Substitutions in a minibinder against arsenate reductase

The target was a bacterial arsenate reductase, with this sequence: MPLTVTLYHNNRCSKSRAALSLLQVRGVKTKVVDYLHSPPSFDELQSIFEKLGAESPRVMMRVKDDLYCELGLDNPDLSNDDLLRAVAEHPKLLERPIVVSGDKAAIGRPLENIEALL

The starting binder had this sequence: SLYDYYKEAMEEAMKQDPPVSPAGYKEYGVKPNKEIYEILDDIRDKADKKIEEAYDYLEEGNYKKLEKSFNEYKKINKEHWELIFEIRKQQ

Predicted structure:
């Protein structure tokens, strides 16, 4: 069991609150990052992306959000770095919840993804 | 203050949010079903969008738009609860 997991958290999001509750009930030591007020850097976002093992940073982005559309982020010509930089500049674009445990990460949509990481 | 009033009202309302996990749905009598969970997730996402908008307006001091978004959030929350109970009734 990892010593401490990191939860990228927005308390205004019901699934993010459910993820925190799950970690607390399971007794998992958790570092809670309020990413709207303590925005992750580009390097931190790149690390999360790598730990997710996904093909596109879009999996960690709120692609249905009005800001995503306003910024034209659905453009297929944008690079992975372009997308991660957009999230660094606009932290509200970060999908939540995200849990990082060691060299792995999971997006809690569905919430079971977080349980599989534990 | 109006800020404190709205912030507290919104936080209290969020305590009454429907469940969003399979364990929570099971507690309210919803049998496991991936398609049903997707429907419930969609309505939940809409509710979360409205409360997030209300918080943005709270920080801007735009209480007129806050009330509009917050009222829509409460309406969607009610619809989410109603859907949970309707699904239970039909199972």
């Amino acid at each position: 069991m990892p010593l401490t997991v990191t939860l990228y958290h927005n308390n205004r999001c019901s699934k993010s609150r459910a993820a925190l509750s799950l970690l607390q009930v399971r007794g998992v030591k958790t570092k809670v990052v309020d990413y709207l007020h303590s925005p992750p850097s580009f390097d931190e976002l790149q690390s999360i992306f790598e730990k997710l093992g996904a093909e596109s940073p879009r999996v960690m982005m709120r692609v249905k959000d009005d800001l995503y559309c306003e910024l034209g982020l659905d453009n297929p010509d944008l690079s992975n770095d372009d997308l991660l930089r957009a999230v660094a500049e606009h932290p509200k674009l970060l999908e939540r919840p995200i849990v990082v445990s060691g060299d792995k990460a999971a997006i809690g949509r569905p919430l079971e993804n977080i349980e599989a990481l534990l | 203050s109006l800020y404190d009033y709205y912030k507290e009202a919104m936080e209290e309302a969020m305590k009454q949010d429907p469940p969003v996990s399979p364990a929570g749905y099971k507690e309210y009598g919803v049998k496991p079903n991936k398609e049903i969970y997707e429907i419930l997730d969609d309505i939940r996402d809409k509710a979360d969008k409205k409360i997030e908008e209300a918080y943005d307006y709270l920080e801007e001091g735009n209480y007129k738009k806050l009330e509009k978004s917050f009222n829509e959030y409460k309406k969607i929350n009610k619809e989410h609860w109603e859907l949970i109970f309707e699904i239970r009734k039909q199972q």

All structures and binding effects here were computed rather than measured, and may be mistaken.

The first round changed the binder's aspartate 41 to glutamine, and the variant was predicted to bind about as strongly as the parent sequence. Asp41, in helix 3, had formed a salt bridge with the target's Lys15. Glutamine only packed against that lysine, but the binder's Asp45 picked up a salt bridge to it, perhaps compensating. The binder's Arg44 also let go of the target's Ser14. The substitution was not kept.

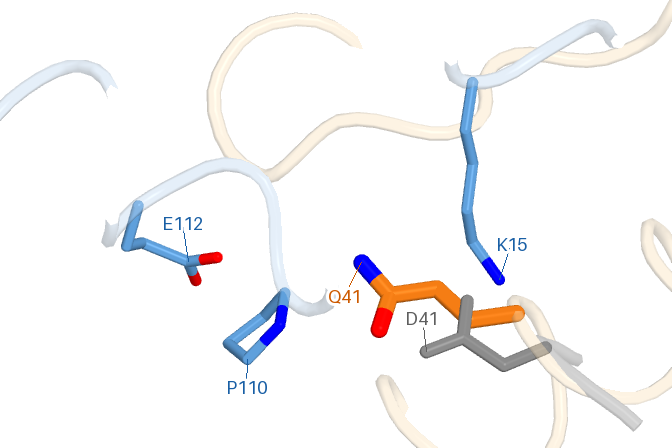
Aspartate 41 to glutamine near the target's Lys15, Pro110 and Glu112, with the old side chain gray, the new one orange and target residues blue. Each close-up shows one of several predicted models, with close polar atoms joined by dashes; the text counts only contacts that most of the models share.

Changing aspartate 17 to glutamate appeared to have no effect on predicted binding. This binder loop residue paired with the target's Arg17 at either length, suggesting that the salt bridge could accommodate an extra methylene. The binder's Arg44 again lost hold of the target's Ser14, and the parent sequence stayed as it was.

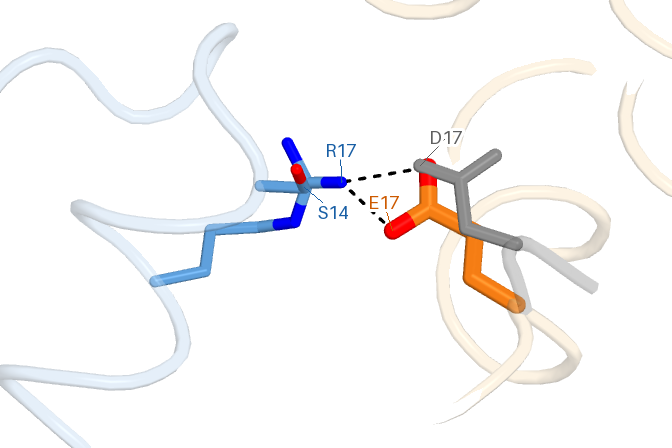
Aspartate 17 to glutamate, with the target's Ser14 and Arg17.

For predicted binding, methionine 14 to tryptophan was detrimental, and it was dropped. Met14, in the binder's first helix, had rested against the target's Arg17. Tryptophan reached Asn11 and Arg12 as well, so the wider contact did not explain the loss. Possibly the rigid indole fitted less comfortably than a flexible chain.

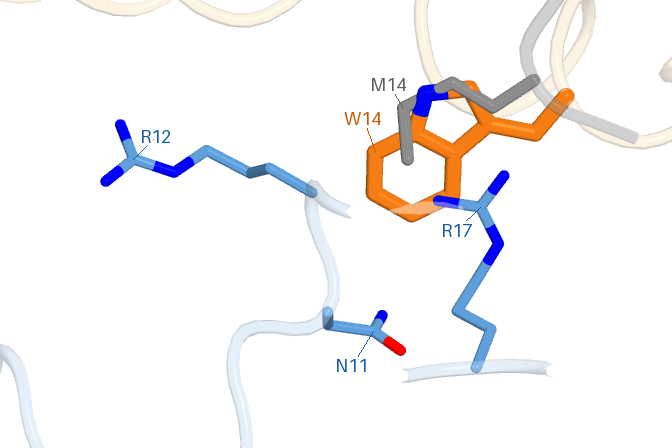
Methionine 14 to tryptophan, with the target's Asn11, Arg12 and Arg17.

Round four took glutamate 52 to arginine, and the predicted outcome was a large loss of affinity. From helix 3, Glu52 had formed salt bridges with the target's Arg62 and Arg96. The variant could not be placed reliably on the target, so no new contacts could be read, but removing an acid that paired with those arginines was a likely cause.

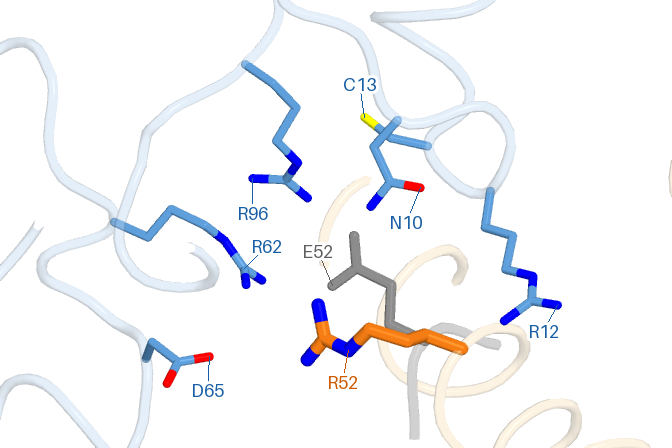
Glutamate 52 to arginine, with the target's Asn10, Arg12, Cys13, Arg62, Asp65 and Arg96.

With glutamate 52 changed to tyrosine instead, the modelled binder seemed to bind far less strongly than the parent sequence. Again no trustworthy binding mode emerged. Since tyrosine is uncharged, repulsion alone could not account for both results, and I inferred that the carboxylate itself mattered. Glu52 stayed.

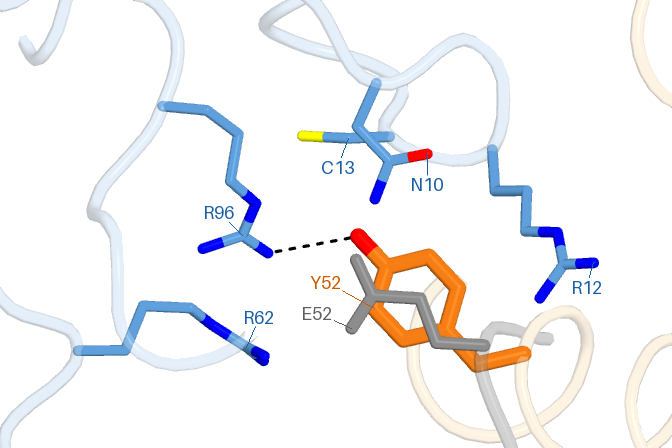
Glutamate 52 to tyrosine, with the target's Asn10, Arg12, Cys13, Arg62 and Arg96.

Arginine 44 to alanine appeared to improve predicted binding. Arg44, in helix 3, had hydrogen-bonded to and packed against the target's Ser14, which alanine only grazed. Those contacts had already vanished in earlier rounds without apparent cost, and removing a long cation near the target's Lys15 may have eased repulsion. The Ala44 variant became the parent sequence.

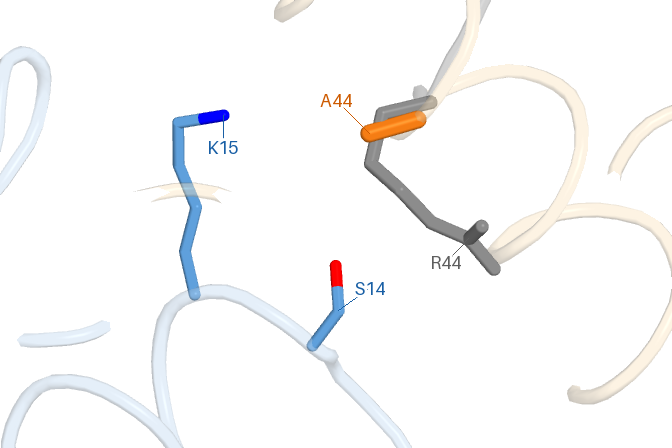
Arginine 44 to alanine, with the target's Ser14 and Lys15.

As far as computed binding went, tyrosine 55 to phenylalanine was neutral. Either ring, projecting from the binder's helix 3, lay against the target's Arg12, so the hydroxyl seemed dispensable. Tyrosine was retained.

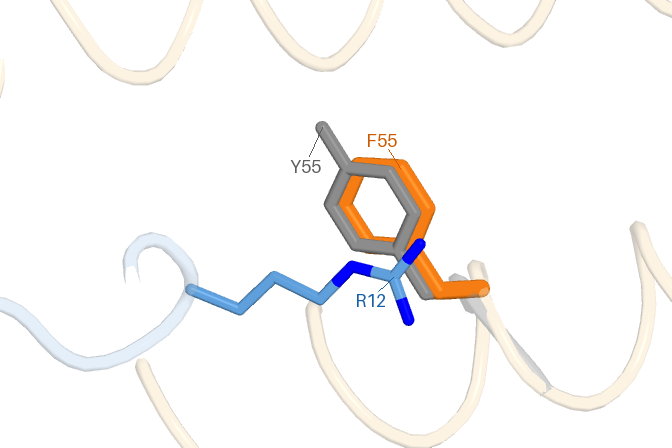
Tyrosine 55 to phenylalanine, with the target's Arg12.

For tyrosine 55 to leucine, the prediction was a large loss of affinity. Leucine still touched the target's Arg12, and the binder's Asp56 even gained a salt bridge to it. Taken with the phenylalanine result, this suggested a need for an aromatic ring, whose face can make a cation-pi interaction with a guanidinium group as leucine cannot. The substitution was discarded.

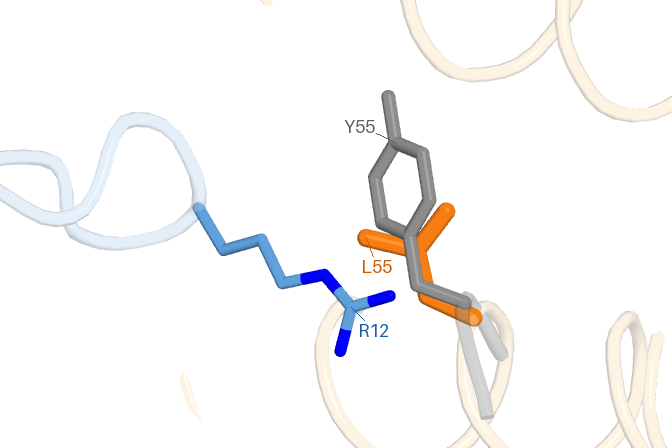
Tyrosine 55 to leucine, with the target's Arg12.

The methionine 14 to leucine variant was expected to bind about as strongly as the parent sequence. Leucine took over methionine's packing against the target's Arg17. A medium-sized hydrophobic side chain apparently sufficed where tryptophan may have been too bulky. Met14 remained in place.

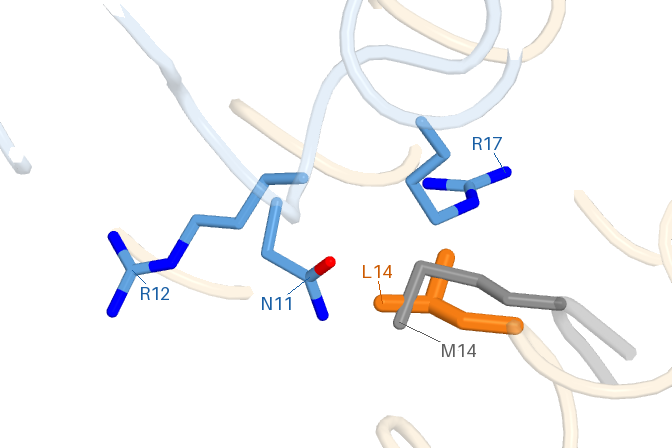
Methionine 14 to leucine, with the target's Asn11, Arg12 and Arg17.

In round ten, aspartate 48 to glutamine appeared to leave predicted binding unchanged. Asp48, in helix 3, had packed against the target's Cys13 and Ser14 and hydrogen-bonded to both the side chain and backbone of Ser14. Glutamine kept the Cys13 contact and bonded to the backbone of Arg12 and Ser14, so a neutral amide could evidently stand in. Elsewhere, the binder's Met14 shifted from the target's Arg17 to Arg12, and its Asp41 stopped packing against Lys15. The substitution was not adopted.

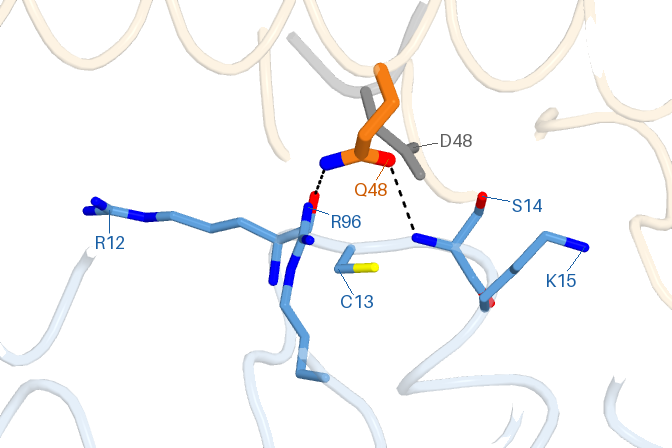
Aspartate 48 to glutamine, with the target's Arg12, Cys13, Ser14, Lys15 and Arg96.

Aspartate 48 to glutamate was severely detrimental to modelled binding and was rejected. Glutamate still touched the target's Cys13 and gained salt bridges to Arg96 and Arg109, but gave up the hydrogen bonds to Ser14. The binder's Met14 and Asp41 also lost their packing on the target's Arg17 and Lys15. Because glutamine was just as long, length alone was an unlikely cause; the new charge pairs probably could not replace the backbone hydrogen bonding.

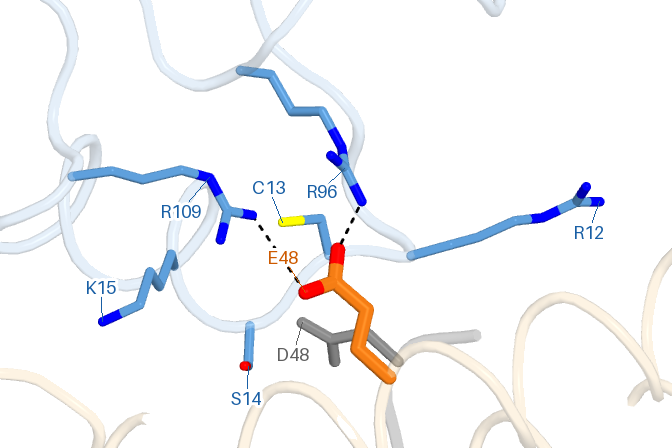
Aspartate 48 to glutamate, with the target's Arg12, Cys13, Ser14, Lys15, Arg96 and Arg109.

Aspartate 48 to serine gave a predicted loss of affinity, though a smaller one. Serine scarcely reached the target's Cys13, Ser14 and Arg96, while the binder's Met14 again moved from Arg17 to Arg12. What the better-faring aspartate and glutamine shared was a hydrogen bond to the Ser14 backbone, which I took to be the important feature. Asp48 stayed.

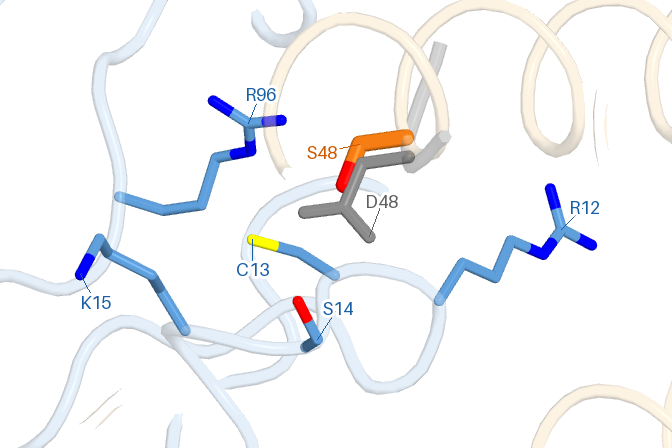
Aspartate 48 to serine, with the target's Arg12, Cys13, Ser14, Lys15 and Arg96.

When valine 20 was changed to leucine, the model seemed to bind less strongly than the parent sequence. Both side chains packed from the binder's loop against the target's Ser14 and Lys15, and the binder's Asp45 gained a salt bridge to Lys15. The contacts offered no clear reason, although the spot may have suited a compact residue. Valine was kept.

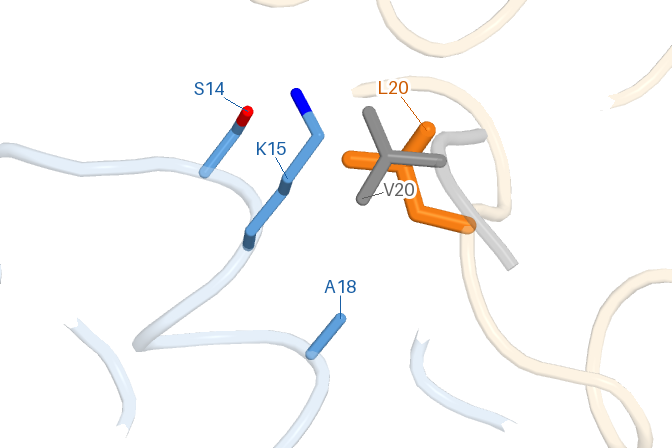
Valine 20 to leucine, with the target's Ser14, Lys15 and Ala18.

Isoleucine 51 to phenylalanine appeared to make no difference to predicted binding. Ile51, in helix 3, had only brushed the target's Arg12; phenylalanine packed against it, and the binder's Asp56 added a salt bridge to it. With the binder's Tyr55 already on that arginine, another ring perhaps had little to offer, and it was not carried forward.

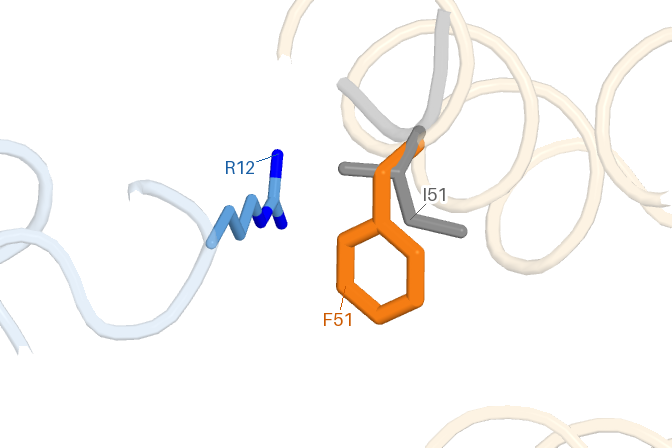
Isoleucine 51 to phenylalanine, with the target's Arg12.

In terms of expected affinity, aspartate 41 to phenylalanine was neutral. The salt bridge to the target's Lys15 gave way to a hydrogen bond from the binder's backbone, while packing on the lysine persisted. The binder's Met14 lost contact with the target's Arg17. As with glutamine here, the binder's Asp45 paired with Lys15, which may explain the tolerance. The parent sequence was unchanged.

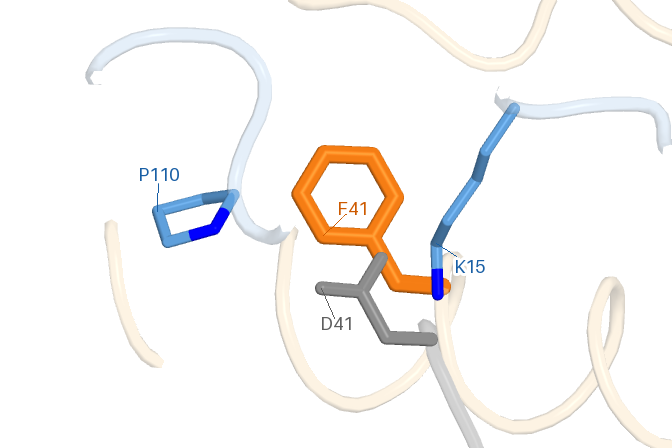
Aspartate 41 to phenylalanine, with the target's Lys15 and Pro110.

For proline 22 to phenylalanine, the predicted outcome was a gain of affinity. Pro22, in the binder's helix 2, had packed against the target's Glu112. Phenylalanine kept that contact, extended to Pro110 and hydrogen-bonded to Glu112 through its backbone, although the binder's Asp41 no longer packed against Lys15. Aromatic rings stack well on proline, and replacing proline frees a backbone amide, so either could have helped. This substitution was kept.

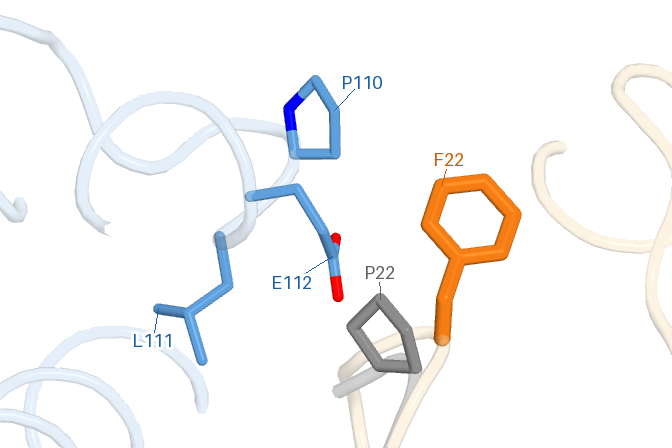
Proline 22 to phenylalanine, with the target's Pro110, Leu111 and Glu112.

The best design combined arginine 44 to alanine with proline 22 to phenylalanine. It had a confidently modelled interface and was predicted to bind far better than the starting binder. Its sequence was: SLYDYYKEAMEEAMKQDPPVSFAGYKEYGVKPNKEIYEILDDIADKADKKIEEAYDYLEEGNYKKLEKSFNEYKKINKEHWELIFEIRKQQ

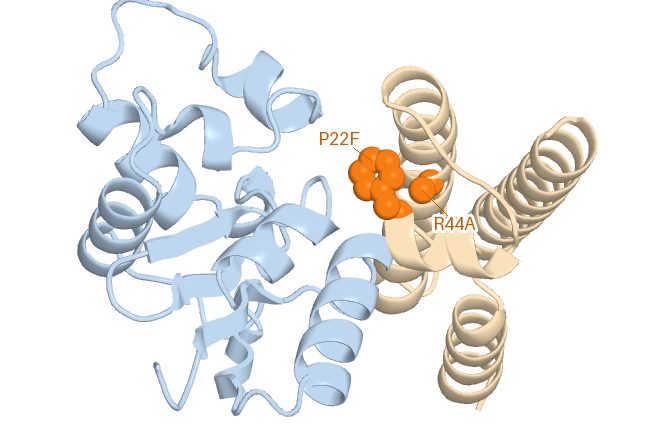
The whole final complex, with the target pale blue, the binder pale orange and the side chains that differ from the start as orange spheres.

Overall, the predictions favored a binder that met this arginine-rich surface with well-placed acids and aromatic rings. The strongest preferences lay along helix 3: glutamate at binder position 52 for the target's Arg62 and Arg96, an aromatic at 55 against Arg12, and aspartate or glutamine at 48 to hydrogen-bond with the Ser14 backbone. They also favored a small, uncharged alanine at 44 and phenylalanine at 22 against the target's Pro110 and Glu112.

Around that core, the models accepted either acid at binder position 17 and methionine or leucine at 14, all facing the target's Arg17, and preferred valine at 20. Positions 41 and 51 were permissive, while the binder's Asp45, never varied, paired with the target's Lys15 and Arg109. The predictions argued against losing the acid at 52 or the ring at 55, against glutamate or serine at 48, and against tryptophan at 14, leucine at 20 or arginine at 44.